Student: The target is a helix-turn-helix transcriptional regulator from Caldilineaceae, possibly just one domain of it: MVAEPEMLEDIRDYDDARQRLAAGEEVVPSQVVYAILDGENPLRVWREHRHLTQQELADRAGISKPYLSQLEAGKRTGTTDVLARLAETLNLTIDDIVR

The starting binder is a nanobody, numbered sequentially along its chain: QVQLVESGGGSVQAGGSLRLSCAASGNTQGIYALGWFRQAPGKEREGVAALRLATRLIYYADSVKGRFTVSLDNAKNTVYLQMNSLKPEDTALYYCAATEHRQFPFVFYEPDMDYWGQGTQVTVSA

Modelled complex:
Amino acid sequence: MVAEPEMLEDIRDYDDARQRLAAGEEVVPSQVVYAILDGENPLRVWREHRHLTQQELADRAGISKPYLSQLEAGKRTGTTDVLARLAETLNLTIDDIVR
Amino acid sequence: QVQLVESGGGSVQAGGSLRLSCAASGNTQGIYALGWFRQAPGKEREGVAALRLATRLIYYADSVKGRFTVSLDNAKNTVYLQMNSLKPEDTALYYCAATEHRQFPFVFYEPDMDYWGQGTQVTVSA
């Protein structure tokens, strides 16, 4: 079975968004800010903003999908190494994905 | 100590453009975010735009999105605010400000600021 078409479109959309932000700068969207202030989990909010599924992020960070789900639900605390890999995959720092 | 020096203010007609500069000097290696506030006569000072240095994340107030652009010249330790399509309601004293403290989520919140410039006046006539 070849890769799902949704994954290929997600990768292309991500590349387009990065190209528009030129020179590595990124504007924080109001929707991301408002969601986090309303109490939504920042790791989940940023993952969804990057158009990544839990499986895609987990694969890139070298962790299981169930573990990522528990991190996003606040049921587990990630080690510094895991959080750093997640943040790097999202082109962020740990400060952006933990409260 | 960090010193912030603004320049580039002035008077312009509505629809015009101005570019503000903020030169940072001193012990700047600890700065978390650097950016701009403004205060119109009789109003409270409000955050306008800011850049988080480690990630290059940028904050804009909703009232200036699409018209104002913040940028950084690392070699000169200088932050710029390019202001386009100016309106009379943009008339204010503009302050450069910086913080050494984490802001989460990144929204450039006035009570957390550690350093302030003296301010530069921007006046937009109809």

How does it sit?

Tutor: Its CDR2 runs alongside a target loop, with R56 and I58 making backbone hydrogen bonds to the target's E26 and V28. The binder's R52 and R102 reach the target's acidic D95 and D96 region, while F104 and P105 in CDR3 cover a hydrophobic patch around the target's I36. These structures are models, and every statement about binding is a computed prediction rather than a measurement.

Student: With that design as the baseline, what does L57S/P105I do?

Tutor: Predicted binding is much weaker. The binder's L57 lies against the target's E26, V28 and L92, and its P105 against V33, I36 and L37. The variant has no reliable placement. Serine gives up hydrophobic surface and replacing proline may loosen CDR3, but their effects cannot be separated.

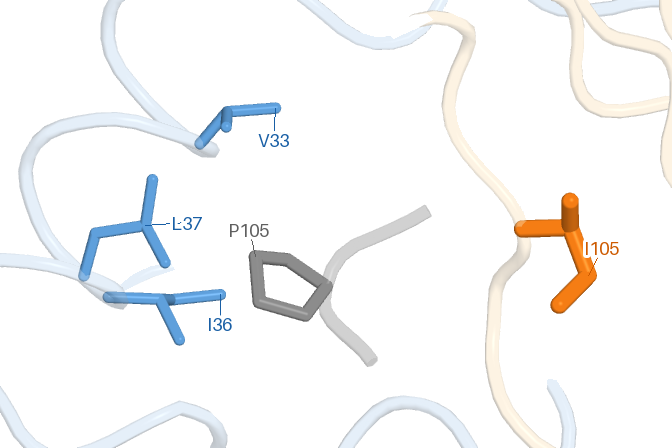
P105I laid onto the earlier pose near V33, I36 and L37, with the old side chain gray, the new one orange and target residues blue. Dashes in these pictures mark polar contacts in a single prediction; the text goes by what most predictions agree on, which may be fewer bonds.

Student: What about R56L/L57H?

Tutor: Predicted affinity decreases, and the binding mode becomes uncertain. In CDR2, leucine cannot keep R56's salt bridge to the target's E25, and histidine brings a polar ring to L57's largely greasy site. Either could contribute.

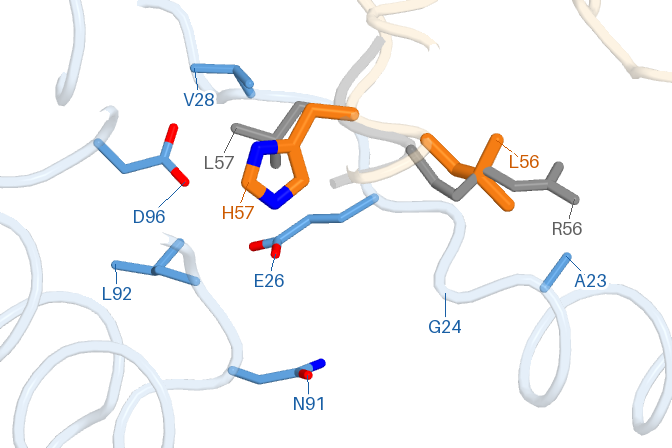
L57H and R56L with the target's E26, V28, N91 and L92.

Student: And I58T/F104L?

Tutor: The modelled interaction gets far weaker, leaving no trustworthy pose. The binder's I58 rests on the target's E25 and V27, and its F104 on I36, P42, D96 and R99. Both replacements are smaller, so hydrophobic contact may suffer in both loops.

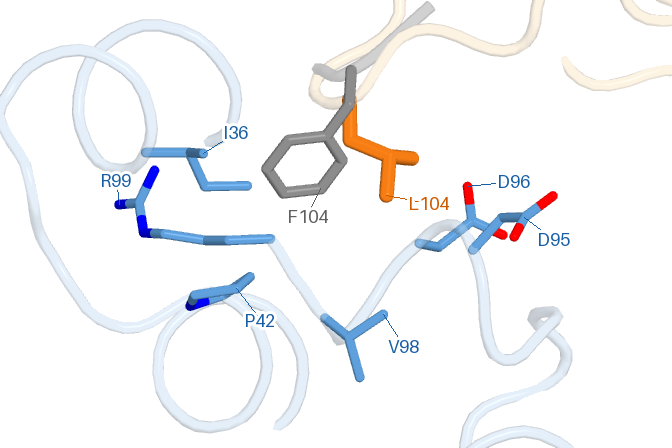
F104L laid onto the earlier pose near the target's I36, P42, D96 and R99.

Student: How does A54S/T55S fare?

Tutor: Predicted binding is stronger, and this becomes the baseline. In CDR2, A54 has no lasting contact and T55 leans on the target's T93, whereas both serines only graze it. The binder's L57 gains the target's W46 and its R102 bonds to the backbone of R99, although I58 loses V27. Removing threonine's methyl may let the loop settle, but neither substitution is isolated.

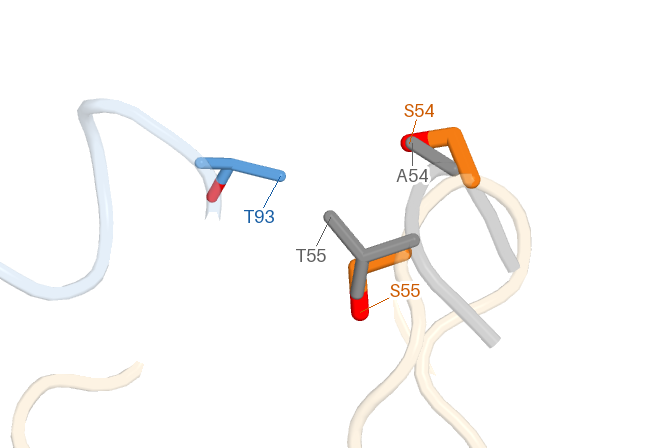
T55S and A54S near the target's T93, with the old binder laid onto the new pose.

Student: What happens with L57D?

Tutor: Predicted affinity decreases sharply, and the model finds no dependable pose. The baseline's leucine nestles among the target's V28, W46 and L92, flanked by E26 and D96. Aspartate would probably bury a charge there, with acidic neighbours repelling it.

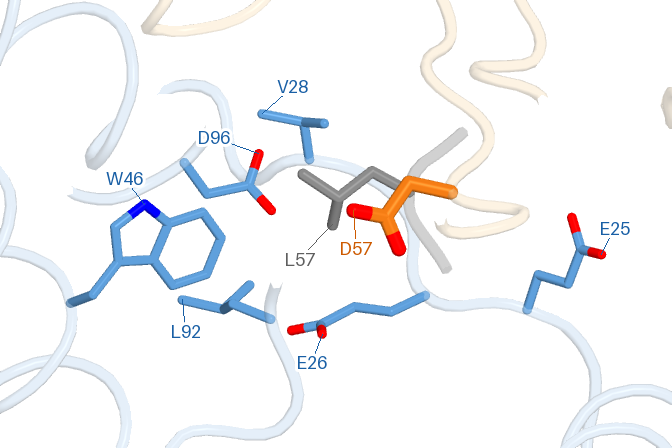
L57D laid onto the earlier pose among the target's E26, V28, W46, L92 and D96.

Student: And S55I/R56N?

Tutor: The modelled interaction gets much weaker. In the baseline, S55 skims the target's T93, while R56 hydrogen-bonds to N91 and the backbone of E26. The variant cannot be placed with confidence. Isoleucine might crowd the CDR2 turn, or the shorter asparagine might lose a contact; this round cannot say which.

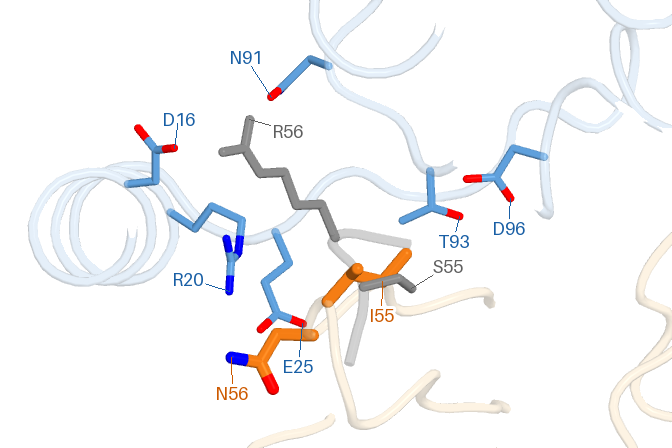
R56N and S55I laid onto the earlier pose near the target's E25, N91, T93 and D96.

Student: What does R102E do?

Tutor: It makes predicted binding far weaker, with no credible pose. This CDR3 arginine forms a salt bridge with the target's D95 and hydrogen-bonds to the backbone of D95, V98 and R99. Glutamate cannot donate those bonds and would likely repel D95.

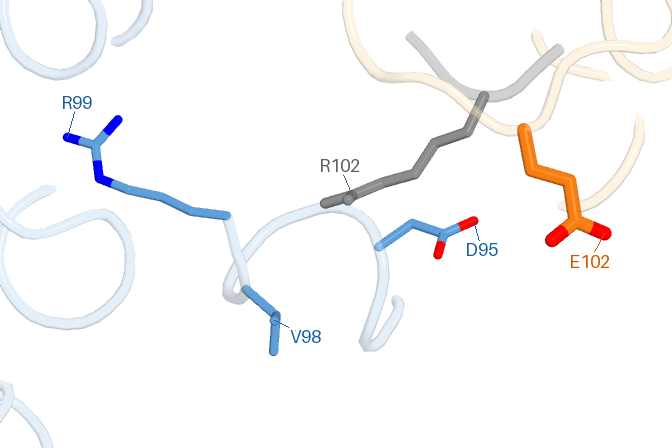
R102E laid onto the earlier pose beside the target's D95, V98 and R99.

Student: And R102H?

Tutor: Predicted affinity decreases greatly. Histidine still touches the target's D95 and bonds to its backbone, but the salt bridge and the bonds to V98 and R99 disappear. Since a mostly neutral residue also fares poorly, the site seems to need arginine's reach and positive charge.

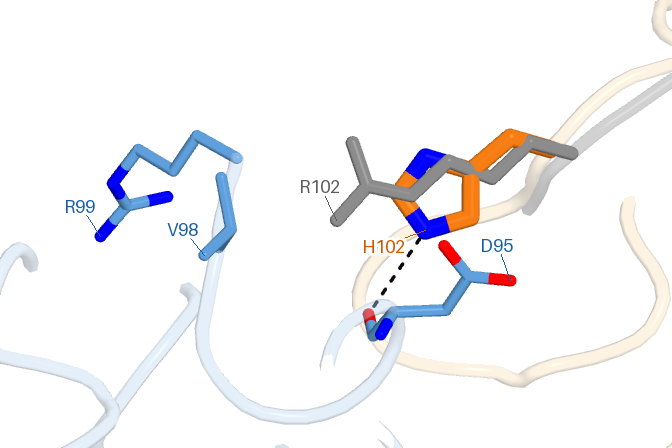
R102H beside the target's D95, V98 and R99.

Student: What comes of S54A/F108V?

Tutor: The modelled interaction gets stronger, giving a new baseline with alanine restored at 54. That position still only brushes the target's T93, and CDR3 position 108 makes no persistent contact before or after. The binder repositions: S55 hydrogen-bonds to the target's D96, I58 regains V27 and Y59 meets V28, while F104 and P105 give up some contact. The benefit looks indirect, and the contacts do not reveal which substitution supplies it.

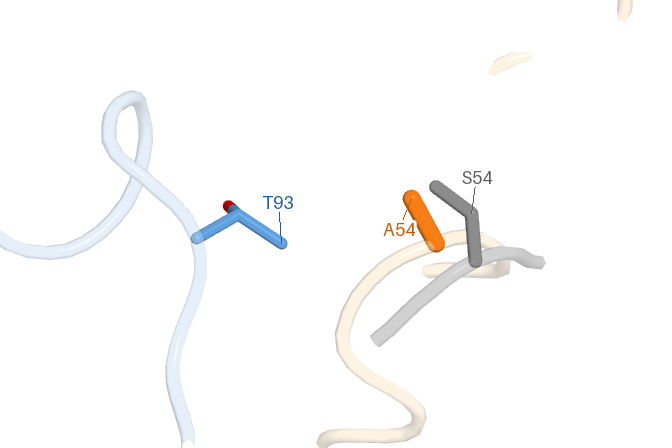
S54A near the target's T93, with the old binder laid onto the new pose.

Student: How about Q103R/D112E?

Tutor: Predicted binding is about the same, so the baseline stays. Neither CDR3 position starts with a stable contact. R103 now lies against the target's V98 and R99 and bonds to the R99 backbone, while E112 remains unengaged. As the binder moves, its L57 loses the target's D96 and its D62 loses a bond to Y34, perhaps cancelling the gain.

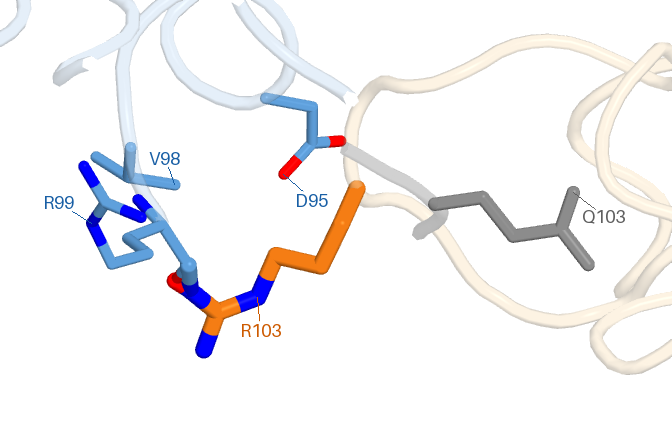
Q103R near the target's D95, V98 and R99, with the old binder laid onto the new pose.

Student: And Y32R/Y59V?

Tutor: Predicted affinity decreases. In CDR1, Y32 touches the target's D95; arginine makes a salt bridge there but also approaches the target's positive R12. In CDR2, valine keeps Y59's contact with the target's V28 and adds V33. Meanwhile the binder's R102 loses backbone bonds to D95 and V98, so the new arginine may disturb an existing anchor, though valine could share the blame.

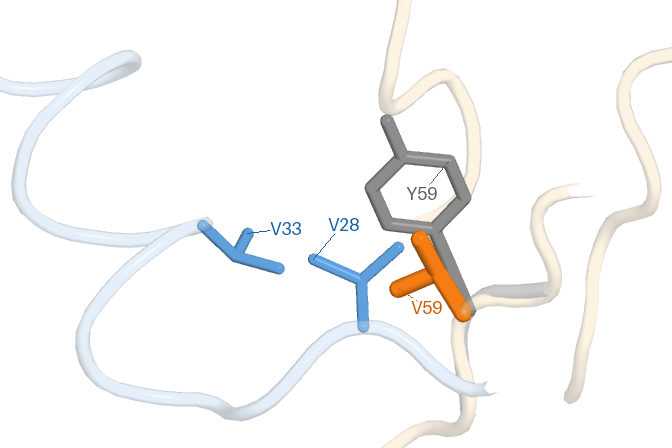
Y59V near the target's V28 and V33, with the old binder laid onto the new pose.

Student: What does I58L/F106S do?

Tutor: The modelled interaction is essentially unchanged, and the baseline stands. Leucine preserves I58's contacts with the target's E25 and V27 and its backbone bonds. Serine gives up F106's contacts with the target's V33, I36 and L37, but the binder adjusts and its F104 reaches V33. That may compensate for the missing ring.

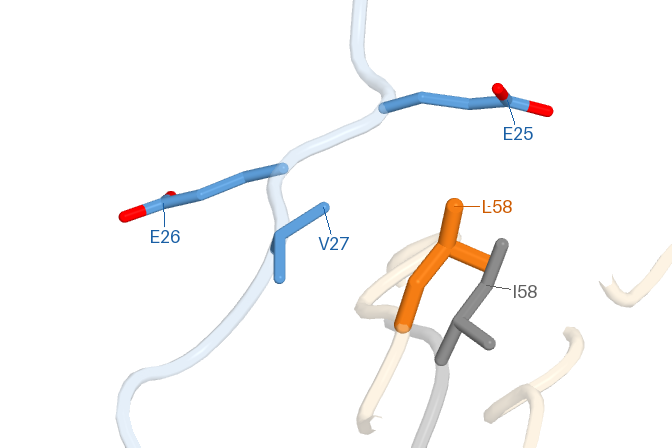
I58L beside the target's E25, E26 and V27.

Student: And S55Y/I58V?

Tutor: Predicted binding is much weaker. Tyrosine lies against the target's T93 in place of serine's hydrogen bond to D96. Valine retains I58's backbone bonds but loses the target's V27. The binder also moves, and its L57 leaves D96. Bulk at 55 is a plausible cause, though valine may contribute.

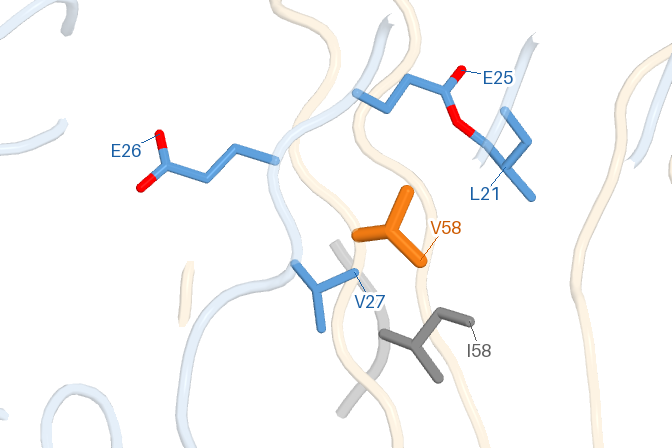
I58V near the target's L21, E25, E26 and V27.

Student: What about R56N alone?

Tutor: Predicted affinity increases, and this becomes the baseline. Here the binder's R56 touches the target's E25 but sits near its like-charged R20. Asparagine probably relieves that repulsion, keeps the backbone bond to E26 and adds a hydrogen bond to the backbone of G24. The binder's R52 gains a salt bridge to the target's D95, although S55 loses D96 and I58 loses V27. This points to isoleucine as the trouble in S55I/R56N, allowing for the different baseline.

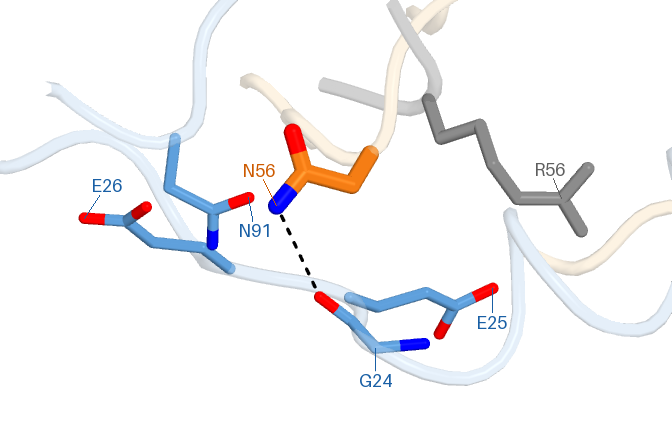
R56N near the target's G24, E25, E26 and N91, with the old binder laid onto the new pose.

Student: How does Y59E/F104L fare?

Tutor: The modelled interaction gets far weaker. The binder's Y59 covers the target's V28 and V33, and its F104 covers I36, P42, V98 and R99. Neither replacement holds any contact, and the displaced binder loses R52's links to T93 and D95. Glutamate likely suits those valines poorly, and leucine may underfill the ring's site.

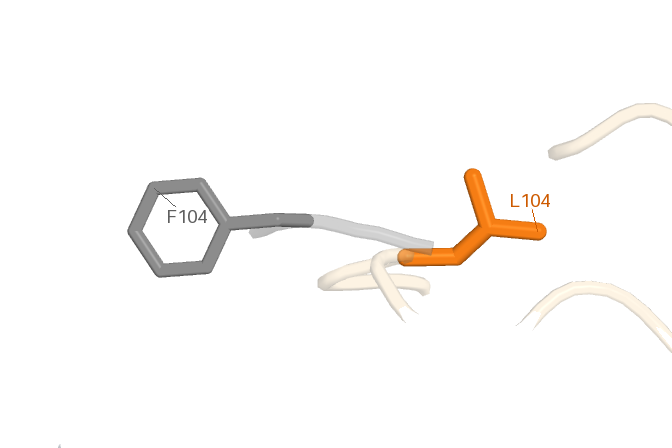
F104L with the old binder laid onto the new pose, where no target residue is close enough to draw.

Student: And R52Y/Y109S?

Tutor: Predicted affinity decreases steeply. R52 in CDR2 hydrogen-bonds to the target's T93 and forms salt bridges with D95 and D96, while Y109 in CDR3 rests against V33 and L37. Both replacements lose hold of the target and the binder shifts. A charged anchor and a hydrophobic contact go together, so their shares are unknown.

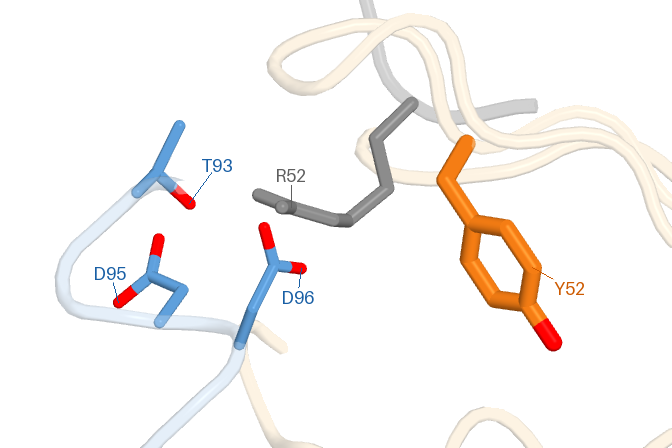
R52Y near the target's T93, D95 and D96.

Student: What happens with L57R/I58G?

Tutor: Predicted binding is far weaker, and no convincing pose emerges. Arginine would push a long, charged side chain into leucine's place against the target's V28, W46 and L92. Glycine removes the side chain that touches the target's E25 and may loosen the backbone that pairs with E26 and V28.

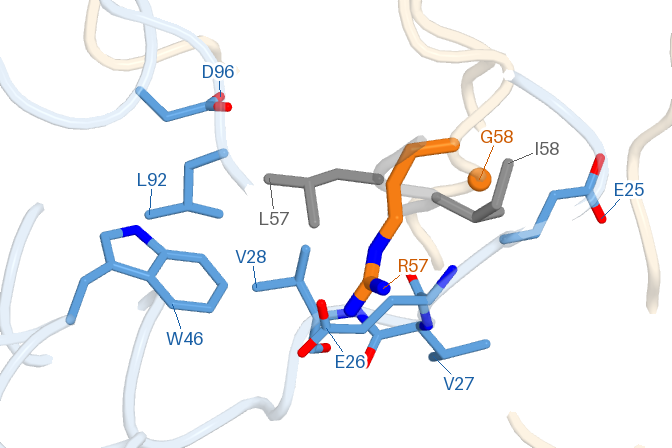
L57R and I58G laid onto the earlier pose near the target's E26, V28, W46 and L92.

Student: And F104I?

Tutor: The modelled interaction gets much weaker. Isoleucine touches the target's P42, D96 and R99 but misses I36 and V98, which phenylalanine reaches. The binder's Y59 and K65 also lose the target's V28. Hydrophobicity alone seems insufficient: the broad, flat ring appears to matter, consistent with both rounds containing F104L.

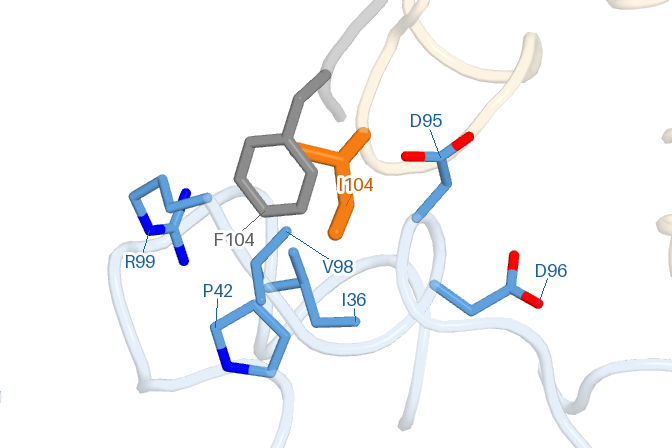
F104I among the target's I36, P42, D96, V98 and R99.

Student: What does S55H/R102I do?

Tutor: Predicted affinity decreases markedly. Where serine skims the target's T93 and D96, histidine leans on N91 and L92. Isoleucine loses all of R102's contacts. In the altered pose, the binder's Q103 takes over backbone bonds to the target's D95 and V98, but R52 and R102 no longer form salt bridges with D95. Losing arginine fits the earlier results at 102, though histidine's bulk may add to the cost.

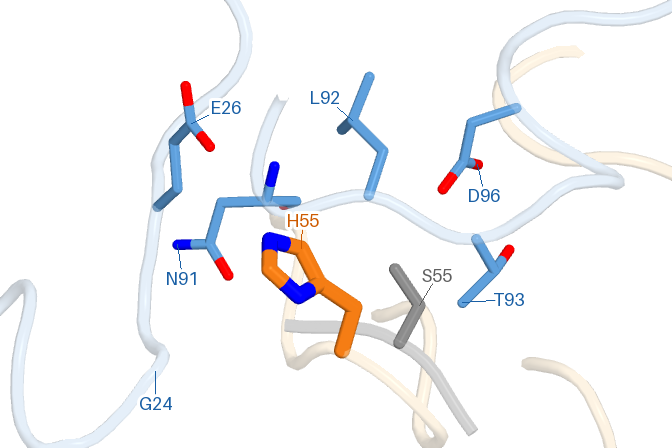
S55H near the target's N91, L92, T93 and D96.

Student: Which design comes out best overall?

Tutor: The one carrying T55S/R56N/F108V. Its predicted binding is far stronger than the starting design's, and its interface is modelled with confidence.

Its sequence is: QVQLVESGGGSVQAGGSLRLSCAASGNTQGIYALGWFRQAPGKEREGVAALRLASNLIYYADSVKGRFTVSLDNAKNTVYLQMNSLKPEDTALYYCAATEHRQFPFVVYEPDMDYWGQGTQVTVSA

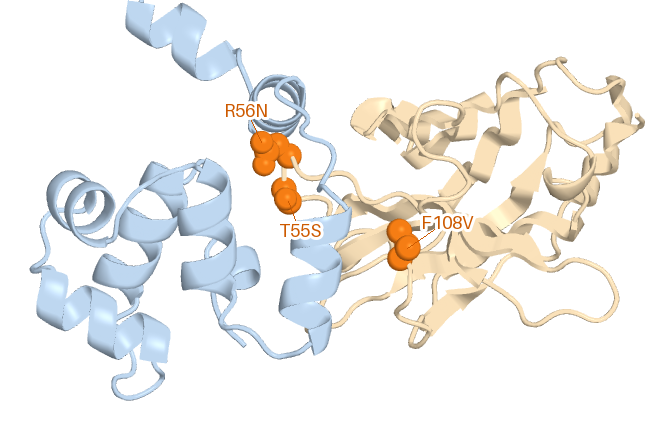
The whole final complex, with the target pale blue, the binder pale orange and side chains that differ from the start as orange spheres.

Student: So what does this target want from a binder?

Tutor: The predictions favor CDR2 backbone pairing with the target's E26 and V28, with leucine at binder position 57 against V28, W46 and L92. Position 58 seems to suit isoleucine or leucine, and 56 a neutral asparagine that bonds to the target's G24. Position 55 appears best kept small, although its bulky replacements all come paired with other substitutions.

For the target's D95 and D96 region they favor arginine at binder position 102 and, on less direct evidence, at 52. They also favor phenylalanine at 104 against the target's I36 and P42. In the final model, the binder's Y59, P105, V107 and Y109 cover the hydrophobic surface around the target's V33 and L37, while framework residues D62 and K65 hydrogen-bond to its S30.

The predictions argue against polar or charged residues at binder position 57, giving up arginine at 102, trading the ring at 104 for an aliphatic side chain, and placing positive charge near the target's R20 or, more tentatively, its R12.